Mutating a minibinder against a Cystobacterineae cytochrome c

Target, cytochrome c from Cystobacterineae (possibly one domain of the protein): MTTRWSLLFPLLLCAPAAAFADDTAALWDKSCKGCHGADGRAQTRMGKKESIPDMSRASWQKAESDAELRGVIANGSSDNPKMKAYKDKLTPEQIDALVGYIRTFKAK

Starting minibinder, 72 residues: SDLDEIDAIVREAARRVRENPDKANDIFIEALIKIMNILDEDEELMAATYELFRRDFGDSEITDLARYYLLA

Backbone model:
């Protein structure tokens, strides 16, 4: 039970990091891609009908801070009620991971 | 199957709207988001999904919204 100091080695942290990354792509596919697209470009039926922004644009990525993205995912958007709050369905760690995932959409 | 999963979502939405009509739009939006994640832009599945909304919501505002989002 008691951990030691032999570089207890961060066994608990290393493995979860890899699983956490896999979970994030699955979370996106389950919860986000239907509106935002698999690539964040919102080339979807919902994206066109709701004028959802293209996340791959550098200007969008620069304009939207991490704190703003966390807030919208956690609490929803006051500008578009179809962007629902996820704080009751996702942990703060999962929401942070989704913010990082969104950053990977920047024009490649 | 994806259609079976969508059918369950639409049926549950219909049940919730009957129990809480004042929440109908919120319930529809929740269902629509789940369904859009399953549909993956499959036009046949979108049309089948619209028919499920027609089945369960009849000639209603909810069915009109479903038509707007699911049909071209």
């Amino acid at each position: 039970m008691t951990t030691r100091w032999s570089l207890l080695f961060p066994l608990l942290l290393c493995a979860p990091a890899a699983a956490f990354a896999d979970d994030t792509a699955a979370l996106w596919d389950k919860s986000c891609k239907g509106c935002h697209g698999a690539d964040g470009r919102a080339q979807t039926r919902m994206g066109k009908k709701e004028s959802i922004p293209d996340m791959s644009r550098a200007s969008w990525q620069k304009a939207e801070s991490d704190a703003e993205l966390r807030g919208v995912i956690a609490n929803g958007s006051s500008d578009n009620p179809k962007m629902k709050a996820y704080k009751d369905k996702l942990t703060p760690e999962q929401i942070d991971a989704l913010v990082g995932y969104i950053r990977t959409f920047k024009a490649k | 199957s994806d259609l079976d999963e969508i059918d369950a979502i639409v049926r549950e939405a219909a049940r919730r709207v009957r129990e809480n009509p004042d929440k109908a739009n919120d319930i529809f939006i929740e269902a629509l988001i789940k369904i859009m994640n399953i549909l993956d832009e499959d036009e046949e599945l979108m049309a089948a999904t619209y028919e499920l909304f027609r089945r369960d919501f009849g000639d209603s505002e909810i069915t009109d919204l479903a038509r707007y989002y699911l049909l071209a």

The site on the target is rich in lysine. It takes in a helical stretch around Lys30 to Gly34, the region from Thr44 to Glu50, and a loop bearing Lys82 and Lys84. The binder faces it with helices 2, 3 and 4 and nearby loops. Every verdict on binding comes from a computed assessment of a modelled interface, so neither structures nor outcomes are measured. Each variant mutates the working design, the best so far, and is compared with it.

What does Ile33Phe do in the binder's helix 2? Predicted binding is weaker. Isoleucine rests against the target's Lys82 and Lys84, whereas the phenylalanine variant cannot be placed reliably. A rigid ring may fit poorly between these lysines, and Ile33 stays.

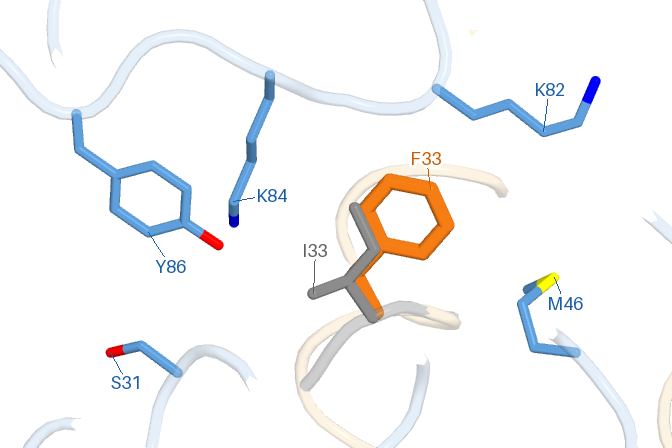
Ile33Phe near target Ser31, Met46, Lys82, Lys84 and Tyr86, with the old side chain gray, the new one orange and target residues blue. Each close-up shows one of several predicted models, with close polar atoms joined by dashes; the text counts only contacts that most of the models share.

How does Tyr68Met, in helix 4, fare? It is expected to reduce affinity. The tyrosine lies against the target's Lys49 and hydrogen-bonds to it through the binder's backbone. With methionine the binding arrangement becomes uncertain, suggesting that a flexible chain is a poor substitute for the phenol ring.

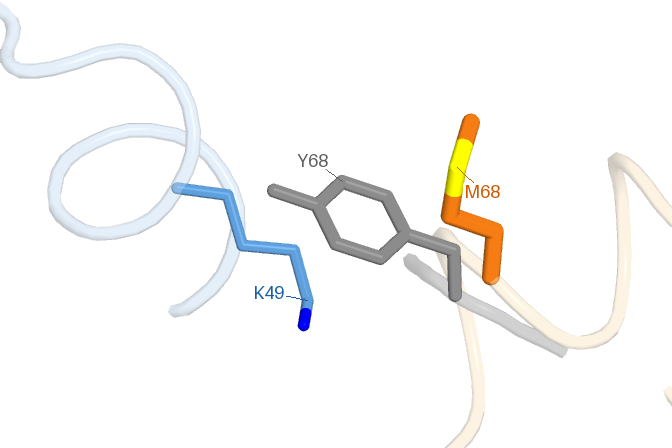
Tyr68Met beside target Lys49.

What follows from Asp40Tyr, in the loop after helix 2? Predicted binding is much stronger, and this becomes the working design. Aspartate forms a salt bridge with the target's Lys33. Tyrosine instead lies against Lys33, Gly37 and Ala38 and hydrogen-bonds to the Ala38 backbone. Elsewhere, the binder's Tyr69 gains a backbone hydrogen bond to target Arg45 and stops packing against Glu50. Small residues such as glycine and alanine leave the main chain accessible, and covering it with a ring seems worth more than the charge pair.

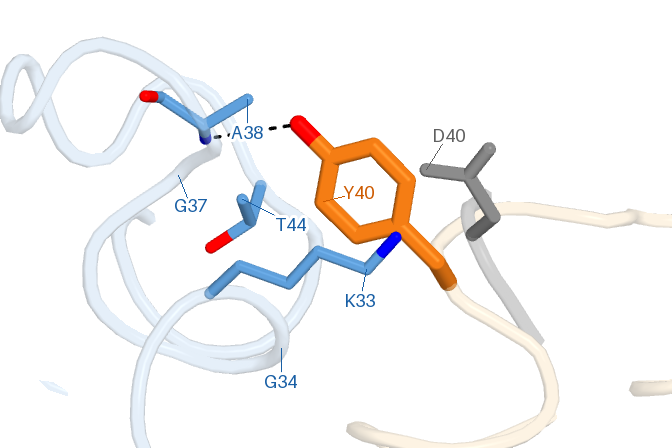
Asp40Tyr with target Lys33, Gly34, Gly37, Ala38 and Thr44.

What is the effect of Tyr68Phe in helix 4? It is predicted to diminish binding sharply. Only a hydroxyl is removed, yet the model no longer settles on a complex. Tyrosine's hydrogen bond to target Lys49 uses the binder's backbone, so the contacts do not explain why that hydroxyl should matter.

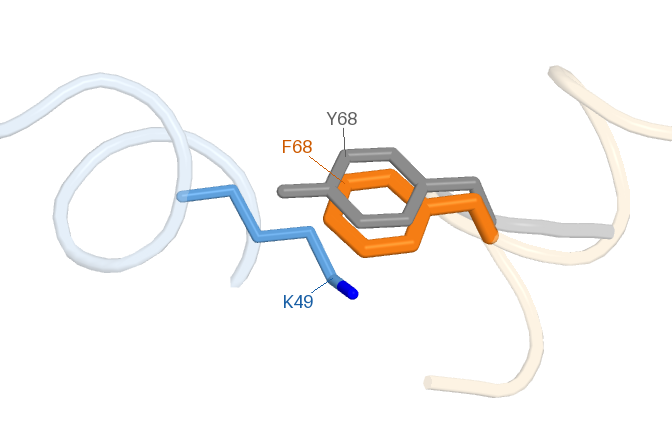
Tyr68Phe laid onto the earlier design's pose, beside target Lys49.

How does the loop mutation Glu41Thr turn out? The predicted effect is strongly negative. Glutamate runs alongside the target's Thr44 and Arg45 and hydrogen-bonds to the Arg45 backbone. The threonine variant has no dependable placement, perhaps because a short, branched, neutral side chain cannot reach as far.

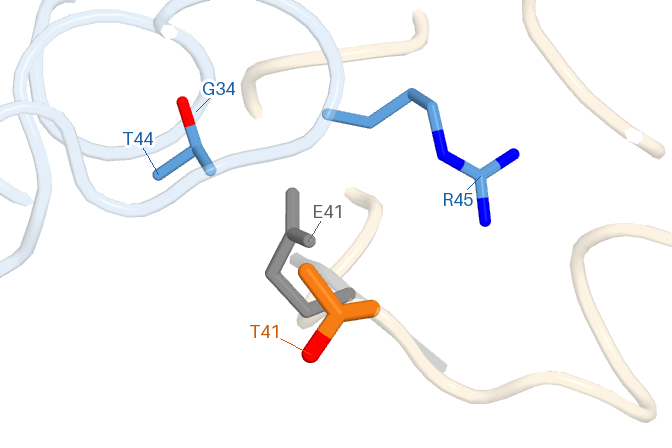
Asterisk

Glu41Thr laid onto the earlier design's pose, near target Gly34, Thr44 and Arg45.

What happens with Asn37Tyr in helix 2? Predicted binding is far weaker. Asparagine touches the target's Lys30 and Ser31 and hydrogen-bonds to the backbone from Lys30 through Gly34. With tyrosine, no trustworthy arrangement emerges. A compact amide can both donate and accept hydrogen bonds close to a main chain, which a bulky ring probably cannot reproduce.

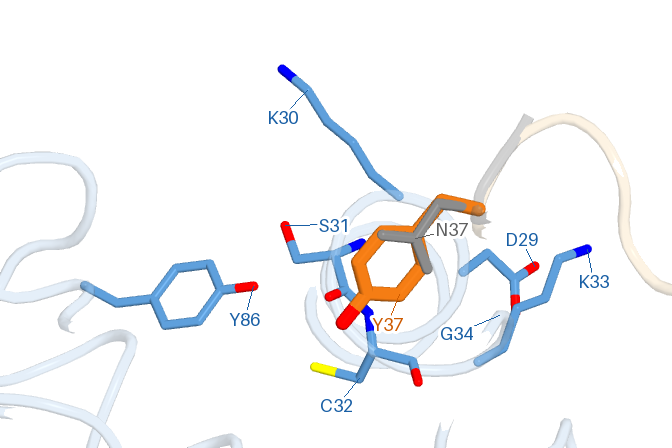
Asn37Tyr laid onto the earlier design's pose, with target Asp29 through Gly34 and Tyr86.

What does Glu43Asp do in helix 3? It is expected to lower affinity. Both acids form a salt bridge with the target's Arg45, but the binder's Tyr69 loses its backbone hydrogen bond to that arginine. The shorter acid may hold Arg45 in a position less suited to its other partners.

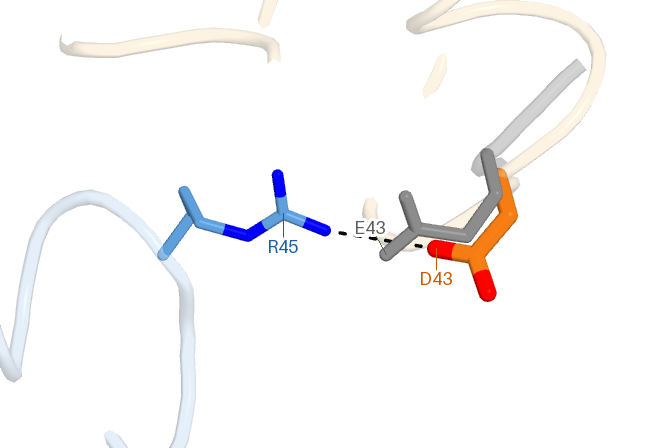
Glu43Asp beside target Arg45.

How does Ile29Trp, in helix 2, compare? It is predicted to boost binding and is carried forward. Isoleucine touches only the target's Lys82, while tryptophan spreads across Met46, Glu50 and Lys82 and hydrogen-bonds to the Lys82 backbone. The binder's Ile33 and Tyr69 stop packing against Lys82, and Tyr69 again lies against Glu50. The broad indole, with its NH donor, appears to suit this patch better than a small hydrocarbon side chain.

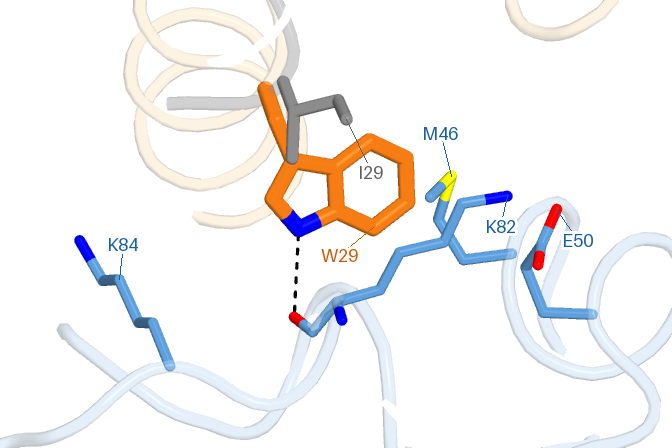
Ile29Trp with target Met46, Glu50, Lys82 and Lys84.

What comes of Met36Tyr, also in helix 2? The predicted effect is large and negative. Both side chains contact the target's Gly34, Arg45 and Met46, but the variant loses the backbone hydrogen bond from binder Tyr69 to Arg45. Methionine may mould itself to a space that a stiff ring distorts, though the contacts only partly explain so large a drop.

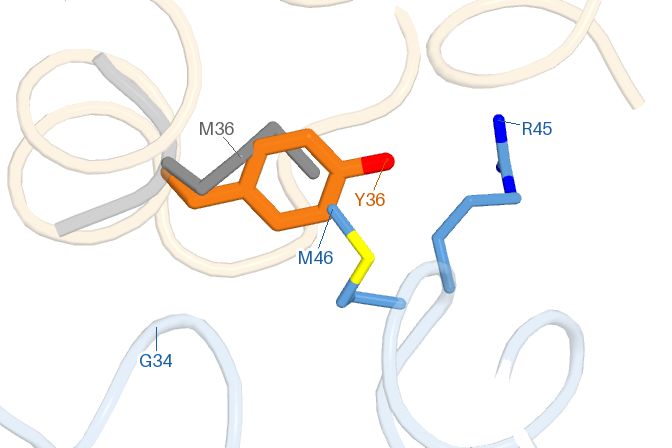
Met36Tyr with target Gly34, Arg45 and Met46.

What does Tyr40Asn do in the loop? It is expected to reduce affinity greatly. Tyrosine covers the target's Lys33, Gly37 and Ala38 and bonds to the Ala38 backbone, whereas asparagine only grazes Lys33. Like the original aspartate, it seems too short to span this surface.

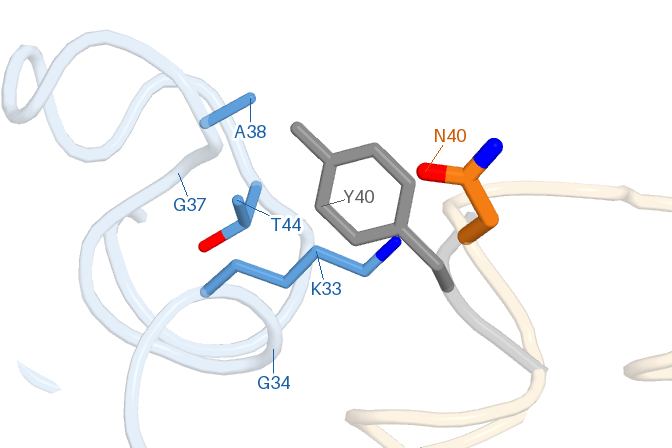
Tyr40Asn near target Lys33, Gly34, Gly37, Ala38 and Thr44.

How does Tyr69Lys, in helix 4, fare? Predicted binding weakens greatly. Tyrosine sits against the target's Met46, Lys49 and Glu50, hydrogen-bonds to Glu50 and Lys82, and uses its backbone to bond to Arg45. The lysine variant's position on the target is unresolved. Losing the ring is a likely cause, and a positive charge among target lysines may add to the cost.

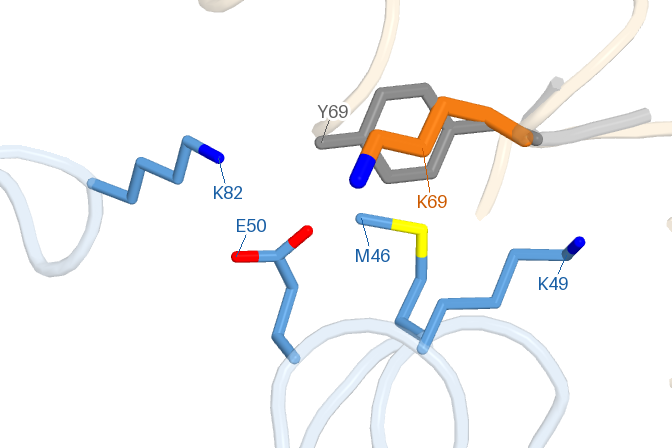
Tyr69Lys laid onto the earlier design's pose, with target Met46, Lys49, Glu50 and Lys82.

What is the result of Leu71Phe, in the binder's tail? The predicted effect is negative. Leucine only brushes the target's Arg45 and Lys49. Phenylalanine gains a hydrogen bond from its backbone to Lys49, and binder Glu43 picks up a salt bridge with Arg45. However, the binder's Met36 loses its packing against Arg45, and Tyr69 its backbone bond to it. Those losses apparently outweigh the gains.

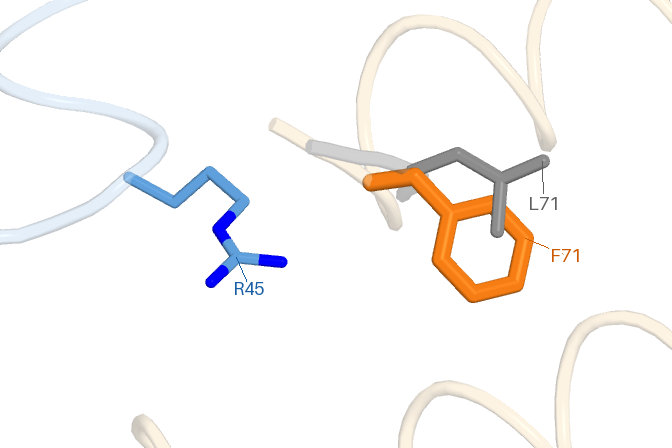
Leu71Phe near target Arg45.

What happens with Tyr40Phe in the loop? It is predicted to diminish binding, though less than Tyr40Asn. The ring still leans on the target's Lys33, but the contacts with Gly37 and Ala38 disappear, including the hydrogen bond to the Ala38 backbone. This suggests that the ring supplies part of tyrosine's benefit and the hydroxyl anchors it across the target's loop.

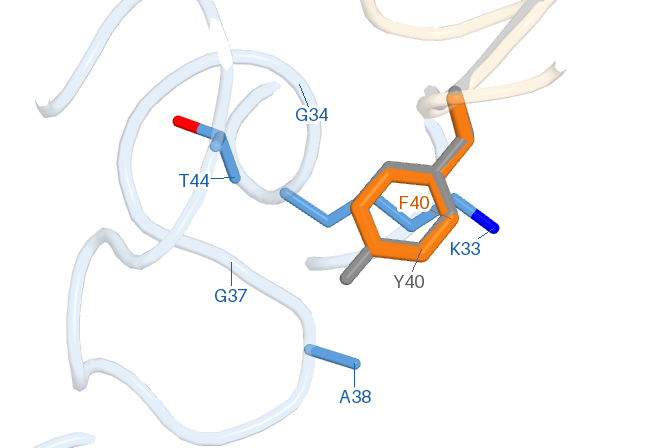
Tyr40Phe near target Lys33, Gly34, Gly37, Ala38 and Thr44.

How does Leu70Arg turn out in helix 4? Expected affinity falls steeply. Leucine's backbone hydrogen-bonds to the target's Arg45, and with arginine the complex cannot be modelled with confidence. Any residue could offer that backbone bond, so the cause may be repulsion from Arg45 or the loss of leucine's support for the binder's fold.

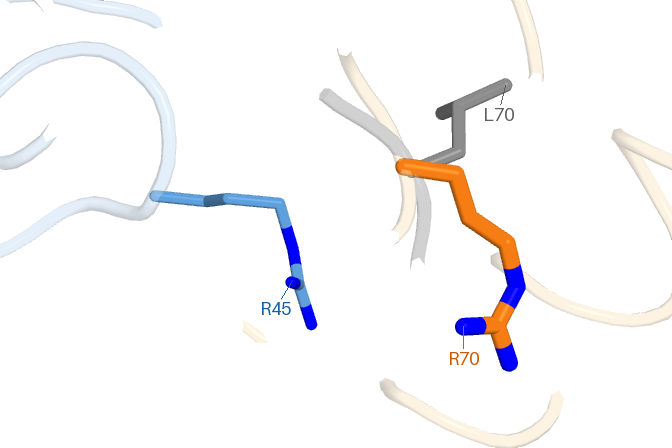
Leu70Arg near target Arg45.

What does Glu30Trp do in helix 2? It is expected to enhance affinity, and it joins the working design. Glutamate has no lasting contact with the target, whereas tryptophan lies against Lys84, Ala85, Tyr86 and Lys89. The indole probably helps by extending the interface over a loop where lysine stems, a methyl group and an aromatic ring offer nonpolar surface.

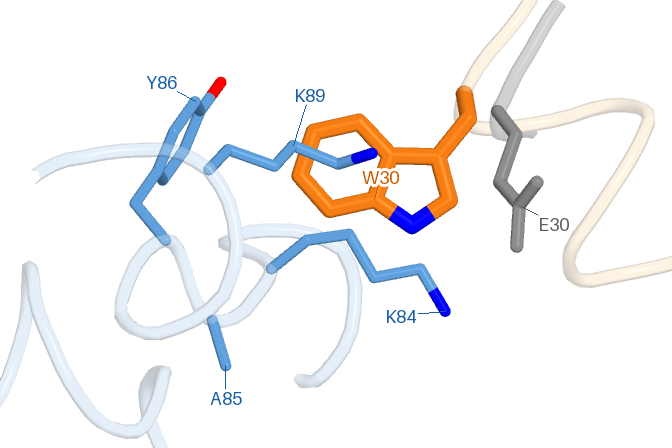
Glu30Trp with target Lys84, Ala85, Tyr86 and Lys89.

What follows from Met46Asp in the binder's helix 3? Predicted binding is much weaker. The binder's methionine rests against the target's Arg45. Aspartate might seem a natural partner for arginine, but the variant finds no convincing fit. The position probably needs a long nonpolar side chain, either to support Arg45 or to hold the binder's helices together.

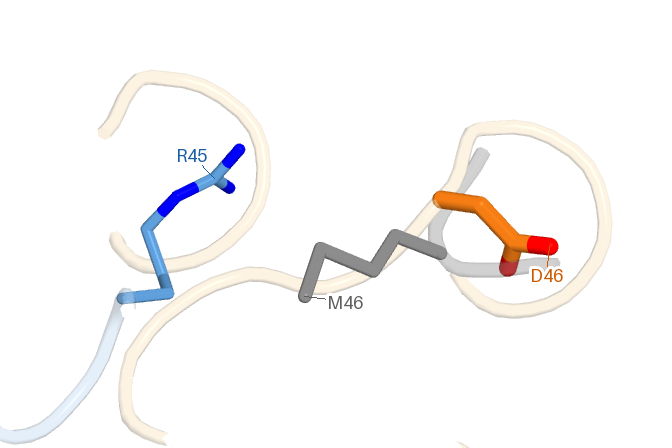
Binder Met46Asp laid onto the earlier design's pose, beside target Arg45.

How does Tyr69Thr, in helix 4, compare? The predicted effect is heavily negative. Tyrosine contacts the target's Arg45, Met46, Lys49, Glu50 and Lys82, while the threonine variant's placement is left in doubt. Threonine keeps a hydroxyl but has little reach. Together with Tyr69Lys, this suggests a need for a ring with a polar tip.

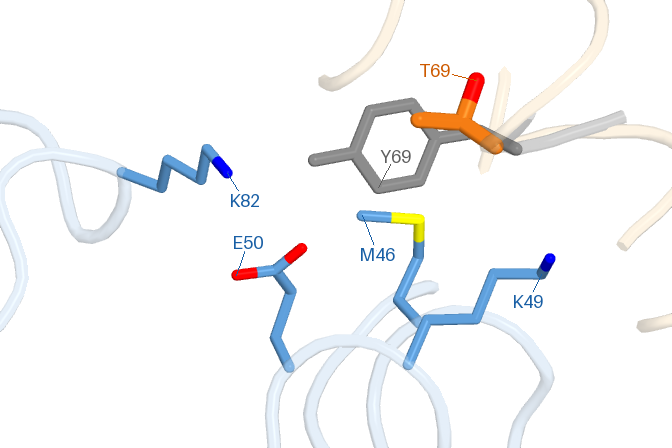
Tyr69Thr laid onto the earlier design's pose, with target Met46, Lys49, Glu50 and Lys82.

The best design overall carries Asp40Tyr, Ile29Trp and Glu30Trp. Its interface is modelled with confidence, and its predicted binding is far stronger than that of the starting design.

Final sequence: SDLDEIDAIVREAARRVRENPDKANDIFWWALIKIMNILYEDEELMAATYELFRRDFGDSEITDLARYYLLA

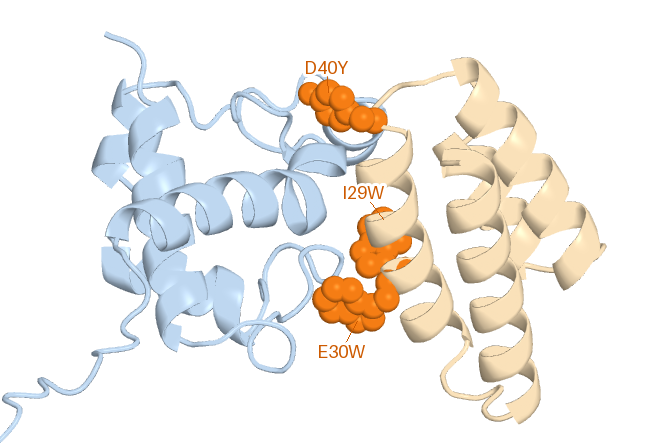
The whole final complex, with the target pale blue, the binder pale orange and the side chains that differ from the start as orange spheres.

For this target, the predictions favor large aromatic side chains that cover lysine stems and exposed loops. Binder Trp29 lies over the target's Met46, Lys82 and Lys84 and bonds to the Lys82 backbone, while Trp30 covers Lys84 to Tyr86 and Lys89. Tyr40 spans target Lys33, Gly37 and Ala38, where both ring and hydroxyl appear useful. Tyrosine is also preferred at binder positions 68 and 69, around target Lys49 and Glu50.

Between these rings, the predictions favor a compact amide at binder position 37, against the target backbone from Lys30 to Gly34. Around target Arg45, they favor long glutamates at binder positions 41 and 43, flexible methionines at 36 and 46, and leucines at 70 and 71. The final model also has binder Leu32 against target Met46 and a salt bridge from binder Asp26 to target Lys84, although neither binder residue is varied.

The predictions argue against aromatic rings at binder positions 33, 36, 37 and 71, shorter side chains at 40, 41, 43 and 69, positive charge at 69 and 70, and aspartate at 46. They also discourage disturbing the target's Arg45, since each variant modelled as specifically losing its bond to the backbone of binder Tyr69 is predicted to bind more weakly.